Mutating a helical minibinder against an AraC family regulator

The target was an AraC family transcriptional regulator from Hymenobacter, possibly a single domain of it: MSSYYQQELHRLRAIVFPHAHRRQQVLQARQFIEAHYAEPIGLPDVAAAAGCSRFHFLRLFRQYYGRTPHQYLTTVRLREARRLLLAGASATEACFAVGFDSVSSFTALFRQQMGCPPRTFAVRAGQKSNFGEAPRPEAADSCAQNASL

The starting design was a 66-residue minibinder with two helices: GEKLKEELAVLTRGLIAAYRVRDDFMRNAAPKASPEEVRDFLKSHRDLVEEILRNIEKVIKELAAQ

Predicted complex (target, then binder):
Amino acid sequence: MSSYYQQELHRLRAIVFPHAHRRQQVLQARQFIEAHYAEPIGLPDVAAAAGCSRFHFLRLFRQYYGRTPHQYLTTVRLREARRLLLAGASATEACFAVGFDSVSSFTALFRQQMGCPPRTFAVRAGQKSNFGEAPRPEAADSCAQNASL
Amino acid sequence: GEKLKEELAVLTRGLIAAYRVRDDFMRNAAPKASPEEVRDFLKSHRDLVEEILRNIEKVIKELAAQ
């Protein structure tokens, strides 16, 4: 009973404030991507989370974020992979942990976004955090600056 | 202009509809609802009404500035 009346108020809000409703749908989609990036999600899953059809959702998301949901998902995955590499994960571990299913695709996309391959990034991150093992005998030389933010 | 008048009409009809939903809730659901359910609904209704009223005021100010 109260669920019906809450739904009626929600329906009125969408009629009266169509821009606020569309913004909320896009926000819900973004939140879903950020919560589920490591899972094998696709456009249908994200559109369902936003409560709208796939075709309208794709247009709406691009309008608000300037990129497709898939491009946004890739950005989130690469950002989280970067965090895992900084925490000591290998390139392969980071790749699969964030939901990529191909190390070669991950490597290409990571290089495109971060400016160096994930293995190189991981090595430099290890050397930056490194006293690594106090007796890491010779590890001082890393590729320049990438571990800086 | 004409867009502001249309927006005002939509806001006004929305306000009327929000009070109709509240009246129906109080008549037909509230007697069987828990106090928390009644409070939650009335809070949701108030929030919607306040947002509508704020937007009506903005439209009136814009109409007056023309």

The site was mostly helical. It took in the target's N-terminal stretch, which mixes nonpolar residues such as Y5, L9, L12 and V16 with polar ones, continued through H19, R23 and R30, and included Q63 to Y65. All structures and effects on binding described here came from calculation, not experiment. Mutations always refer to the binder, and each design was built on the best design so far and compared with it.

The first design carried L11M/F25E, both in the binder's first helix. The starting design had no reliable placement on the target, so neither original residue had known partners. The pair was predicted to be damaging and was dropped. The binder's position remained uncertain, leaving no contacts to explain the result.

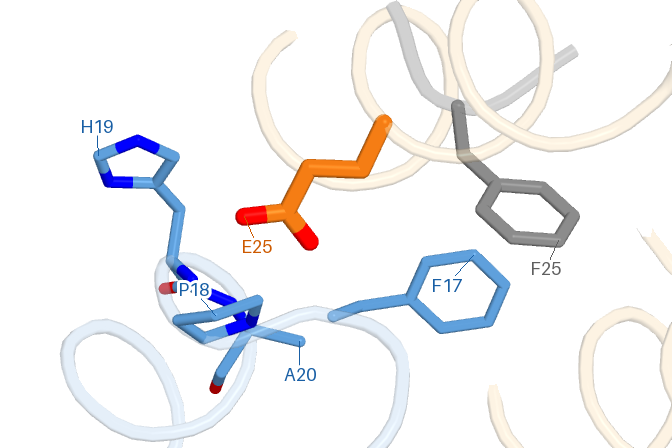
F25E near target F17, P18, H19 and A20, with the old binder overlaid on the new pose, the old side chain in gray, the new in orange and target residues in blue. Dashes in these pictures mark polar contacts in a single prediction; the text goes by what most predictions agree on, which may be fewer bonds.

G1S/A65R changed the two ends of the starting design, again at residues with no assignable partners. This design ranked higher and became the best so far. The binder now took up a defined position, although neither its S1 nor its R65 touched the target consistently. The contacts did not reveal why the pair helped.

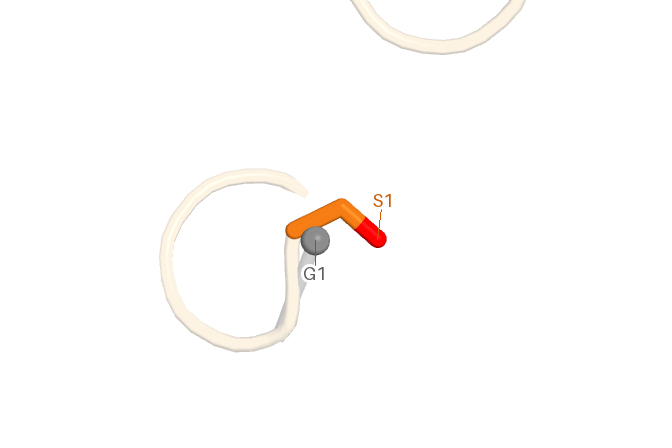
G1S, with no target residue close enough to be drawn.

L11E/F25L altered two nonpolar residues of the first helix. Binder L11 had rested against target V16 and F17, and binder F25 against target Y5. The result was expected to be a much weaker binder, and it could no longer be placed reliably. A charged glutamate probably suited the nonpolar patch poorly, though the loss of the aromatic ring at position 25 may also have mattered.

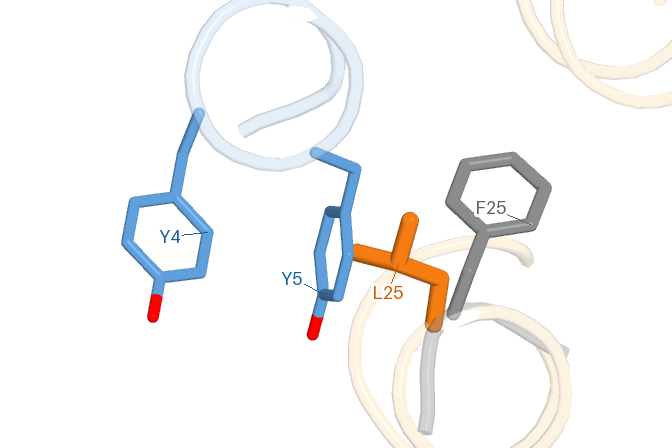
F25L beside target Y4 and Y5, with the variant overlaid on the earlier design's pose.

In A17G/D24S, the mutations replaced an alanine that lay against target L12 and an aspartate that touched and hydrogen-bonded to target Y5. The design ranked lower, and its placement became uncertain. Glycine removes a methyl group and tends to destabilize helices, which offered one explanation, but its effect could not be separated from that of the serine.

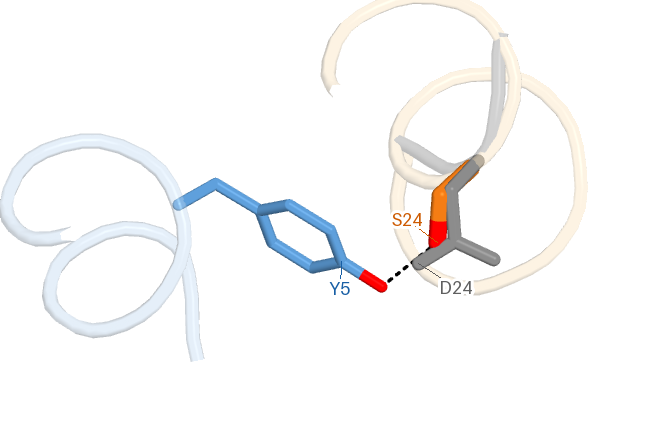
D24S beside target Y5.

A33S fell in the loop between the binder's helices, where the alanine had no lasting contact with the target. It was predicted to be tolerated, without a gain, and was not kept. The serine also stayed clear of the target. Binder L48 and I52 lost their contacts with target L9 and V16, respectively, at no evident cost.

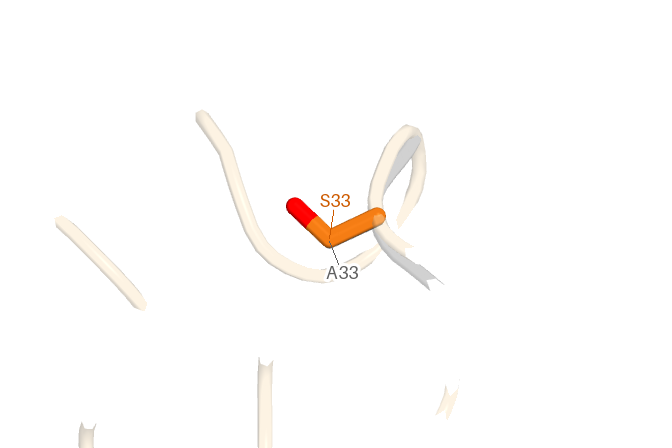
A33S, with no target residue within drawing range.

L11G removed the side chain that sat against target V16 and F17. This mutation was predicted to be damaging, and the binder lost its defined position. As the only change, it showed that position 11 mattered in its own right. The leucine probably supplied both nonpolar contact and helix stability, and glycine offers neither.

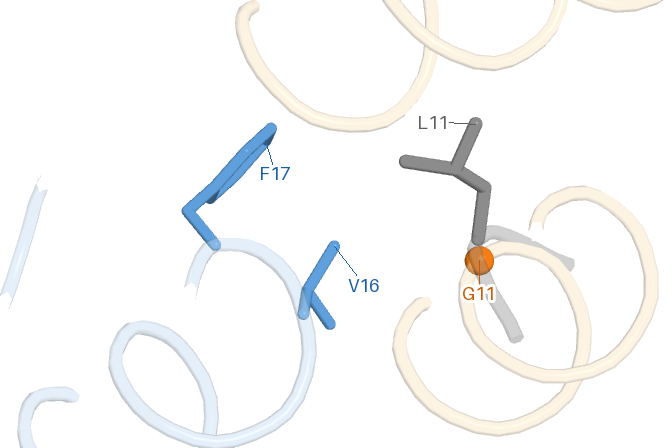
L11G beside target V16 and F17.

A18I/F41Y enlarged one residue in each helix. Binder A18 had only grazed target L12, while binder F41 lay against target Y5 and L9. The design was expected to be a weaker binder, and no dependable arrangement emerged. The branched isoleucine may have crowded the interface, or the added hydroxyl may have fitted poorly; the pair left this open.

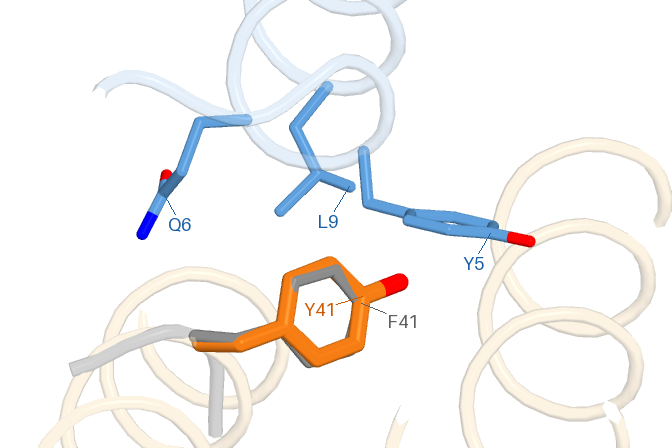
F41Y among target Y5, Q6 and L9.

K3P replaced a lysine at the start of the first helix that had no persistent partner on the target. It ranked far higher and joined G1S/A65R in the best design so far. The proline settled against target Q63 and Y64. Binder L4 also gained contacts with target R23 and Y64, and binder E7 with target H19. Proline disrupts the middle of a helix but fits well in its first turn, where it probably stiffened the binder and presented a compact nonpolar ring to the target's tyrosine.

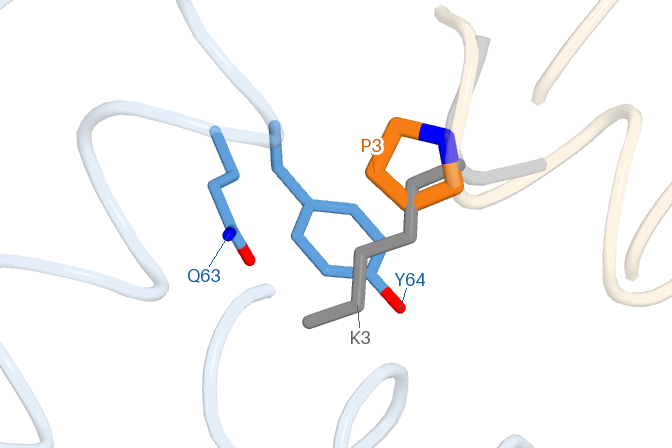
K3P beside target Q63 and Y64, with the old binder overlaid on the new pose.

V59R changed a valine in the second helix that lay against target R23. The mutation was predicted to be severely damaging. The new arginine found no stable partner, binder P3 lost target Q63 and Y64, and binder L4 lost target R23. A hydrogen bond from binder E37 to target S2 appeared at the far end. A long, positive side chain beside the target's own arginine probably forced this end of the interface apart.

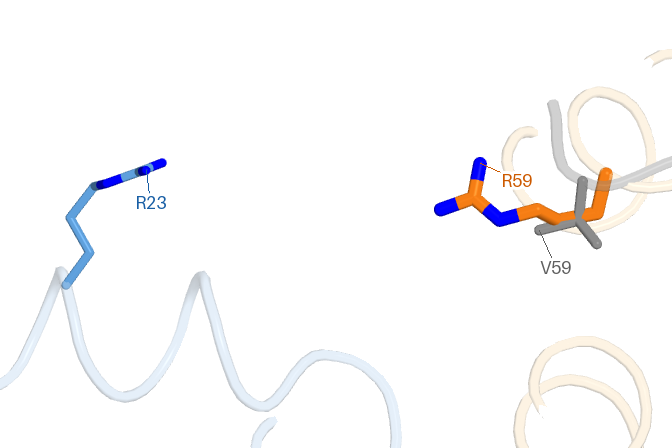
V59R beside target R23.

At the end of the first helix, N28K replaced an asparagine that brushed target Y5. The ranking hardly moved, and the mutation was set aside. The lysine made only glancing contact with target M1 and Y5, as might be expected at the rim of an interface.

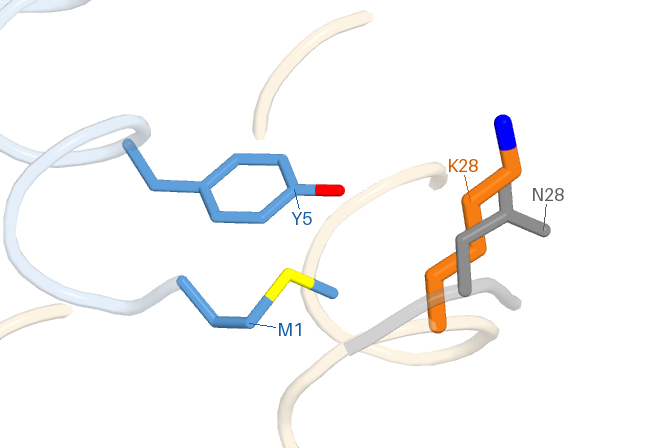
N28K near target M1 and Y5.

D24G removed the aspartate that touched target Y5 and formed a hydrogen bond with it. Predicted binding was essentially unchanged, so the aspartate stayed. The glycine bonded to target Y5 through its backbone, binder N28 added a hydrogen bond to that tyrosine, and binder V21 moved against it. Binder F25 also reached target S2. These contacts apparently compensated for the missing side chain. The result cast suspicion on A17G in the earlier A17G/D24S pair, although that design had a different background and a different residue at position 24.

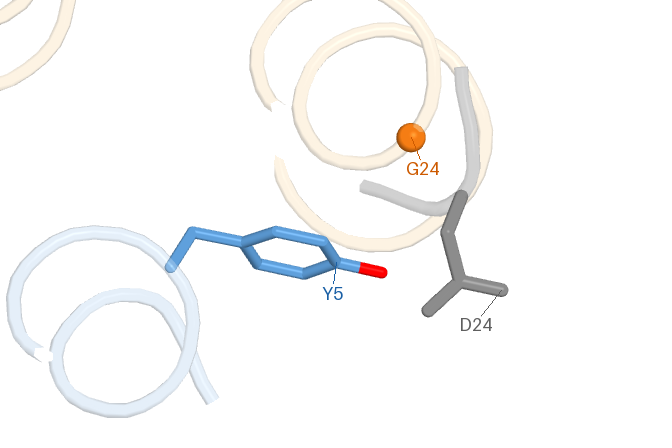
D24G beside target Y5.

I52V/E62H lay in the second helix. Binder I52 had touched target V16 and F17, while binder E62 rested on target L27 and formed a salt bridge with target R30. This design ranked lower. The shorter valine kept only target F17, and the histidine touched target R23 in place of the glutamate's partners. Binder E37 gained a hydrogen bond to target S2. Reduced nonpolar contact, the lost charge pair, or both could have accounted for the decline.

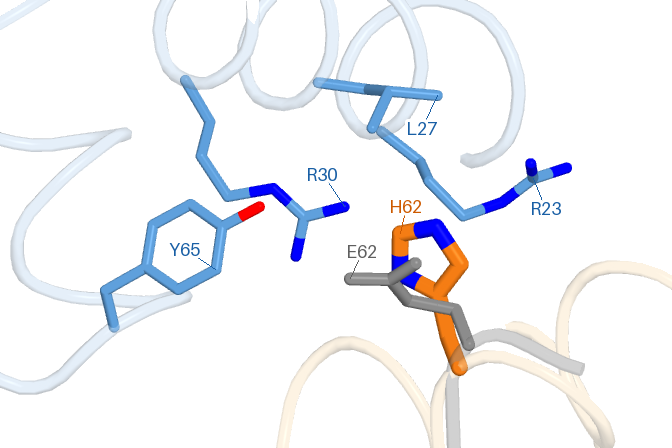
E62H among target R23, L27, R30 and Y65.

D40P replaced an aspartate early in the second helix that made slight contact with target Q6. It was predicted to be tolerated but brought no advantage and was not retained. The backbone at position 40 now hydrogen-bonded to target Q6, which may have offset any strain from the proline.

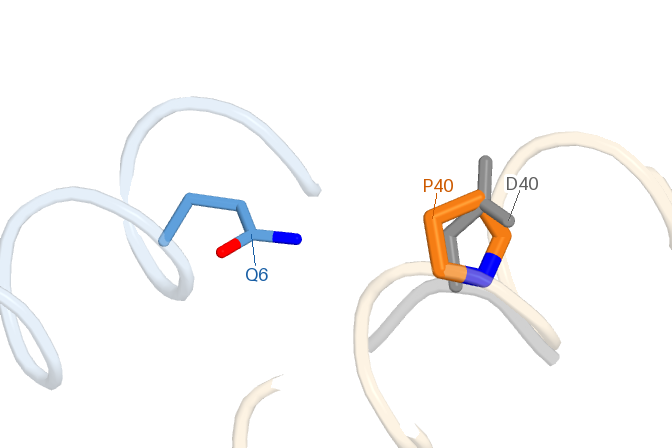
D40P beside target Q6.

F41M exchanged the ring that lay against target Y5 and L9 for a flexible nonpolar chain. The design ranked about level with the best so far, which stood. Methionine kept both partners and added target Q6, while binder H45 lost touch with target L9. An aromatic ring therefore seemed unnecessary here.

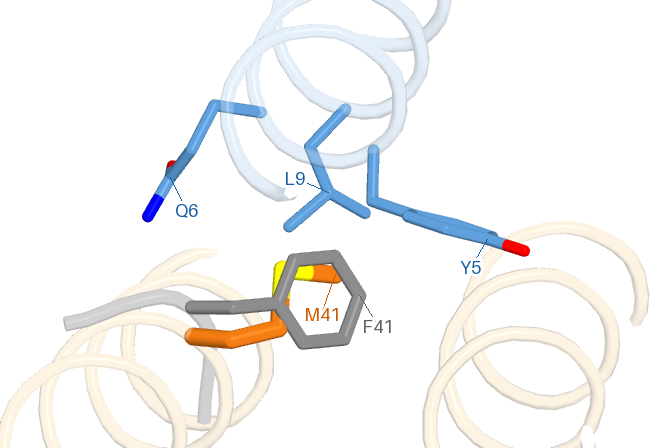
F41M among target Y5, Q6 and L9.

D40K/D47E changed two aspartates that skimmed target Q6 and R13, respectively. No appreciable change in binding was predicted, and neither mutation was kept. Each new side chain touched the same partner just as lightly. Even with a charge reversed, these positions appeared too peripheral to matter much.

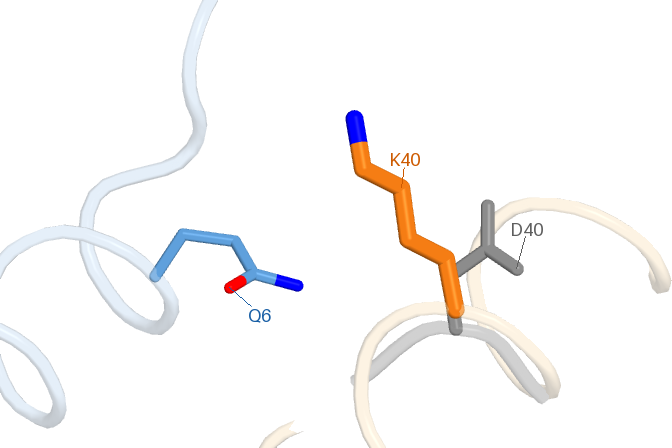
D40K near target Q6.

F41R put a charged residue in place of the phenylalanine against target Y5 and L9. It was predicted to be tolerated, with no gain to carry forward. The arginine lay along target Y5 and Q6 and hydrogen-bonded to target S2, including its backbone, while binder S44 lost its bond to target Q6. Arginine's long stem probably preserved some packing while its tip reached polar partners. Since position 41 accepted both methionine and arginine, A18I became the likelier cause of the earlier A18I/F41Y result, though this was never tested alone.

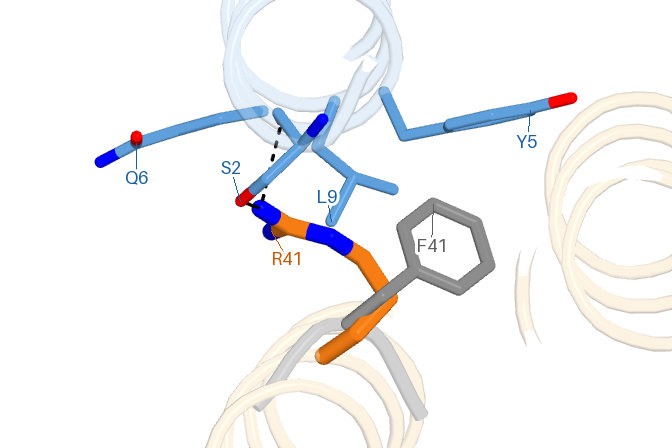
F41R among target S2, Y5, Q6 and L9.

K58E reversed the charge of a second-helix residue that lightly touched target R23 and Q24. The design was expected to be a stronger binder and became the best so far. The glutamate formed a salt bridge with target R23, and binder E62 gained contacts with target R30 and Y65. Replacing repulsion with attraction was the likely reason, consistent with the cost of an arginine at neighboring binder position 59.

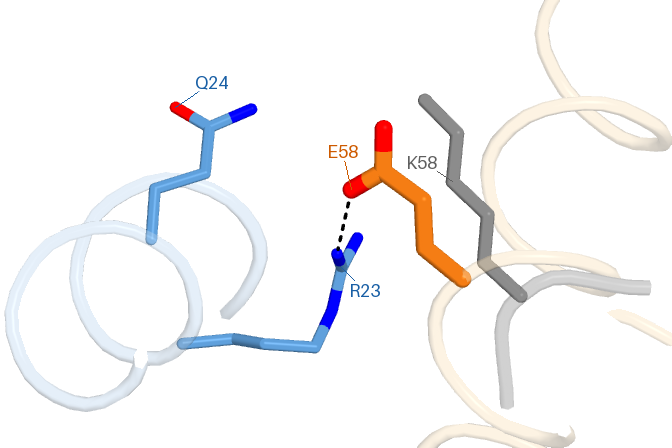
K58E beside target R23 and Q24.

L4A/Q66S shortened a side chain at each end of the binder. L4 had lain against target R23 and Y64, and Q66 had touched target Y65 and hydrogen-bonded to the backbone of target Y64. The pair was predicted to be damaging. The alanine scarcely reached target Y64, the serine held no contact, and binder E62 lost target L27, R30 and Y65. Binder E6 gained contact with target H19, and binder E7 bonded to the backbone of target A20. These gains apparently could not offset a looser hold around the tyrosines, to which either mutation may have contributed.

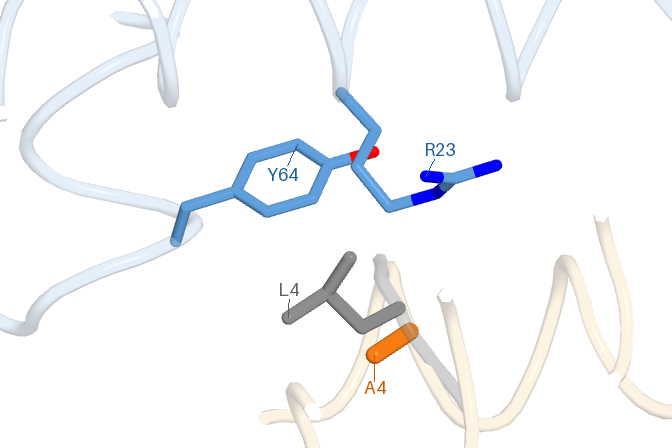
L4A near target R23 and Y64.

V10T/G14V changed residues one turn apart in the first helix. Binder V10 had touched target V16, while binder G14 made only faint contact with target L12 and V16. The pair was predicted to be advantageous and was kept. The threonine lay against target H19, and the new valine against target L12, I15 and V16. Binder L11 and L48 lost target F17, and binder E37 lost target S2. The valine plausibly filled a nonpolar gap left by glycine, but the threonine may have shared in the gain.

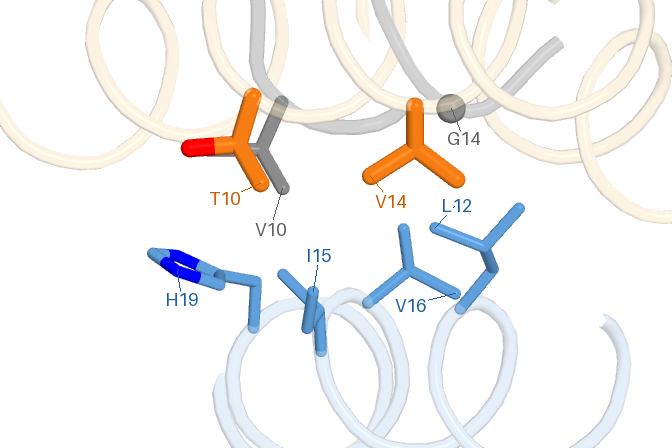
V10T/G14V among target L12, I15, V16 and H19.

The best design overall carried G1S/K3P/V10T/G14V/K58E/A65R. It ranked far higher than the start and had a confidently predicted interface. Its sequence was: SEPLKEELATLTRVLIAAYRVRDDFMRNAAPKASPEEVRDFLKSHRDLVEEILRNIEEVIKELARQ

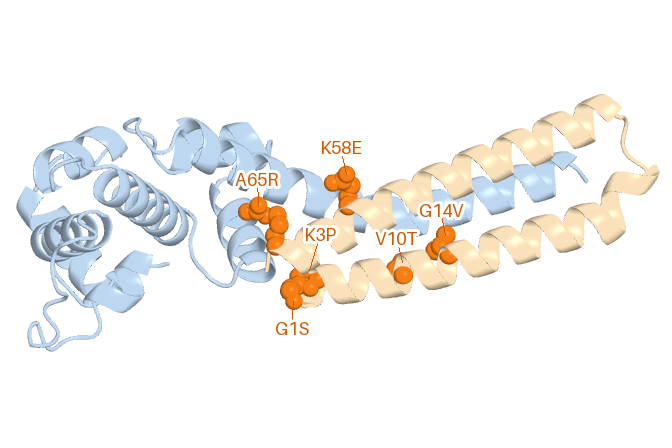
The final complex, with the target in pale blue, the binder in pale orange and side chains that differ from the start as orange spheres.

Taken together, the predictions favored nonpolar side chains along the target's first helix. Binder L11 covered target V16, binder V14 met target L12, I15 and V16, and binder A17, V21 and L48 extended the contact toward target L9. Around target Y5, binder F25 and F41 supplied packing, although positions 24 and 41 accepted quite different residues. Near target Y64, the predictions favored proline at binder position 3, supported by L4 and a hydrogen bond from Q66.

The target's arginines were best matched by acidic partners. In the final model, binder E7 paired with target R23, binder E51 with target R13, and binder E62 with target R30. Glutamate was also favored over lysine at position 58, although its salt bridge was absent from that model. Binder R65 paired with target E34, at the possible cost of lying near target R30.

The clearest changes to avoid were glycine at binder position 11 and arginine at position 59, where a small nonpolar valine suited target R23. Glutamate at position 11, glycine at 17, isoleucine at 18, histidine at 62 and shorter side chains at 4, 52 and 66 were also suspect, though each was tested only in a pair. Changes at peripheral positions 28, 33, 40 and 47 offered little predicted benefit.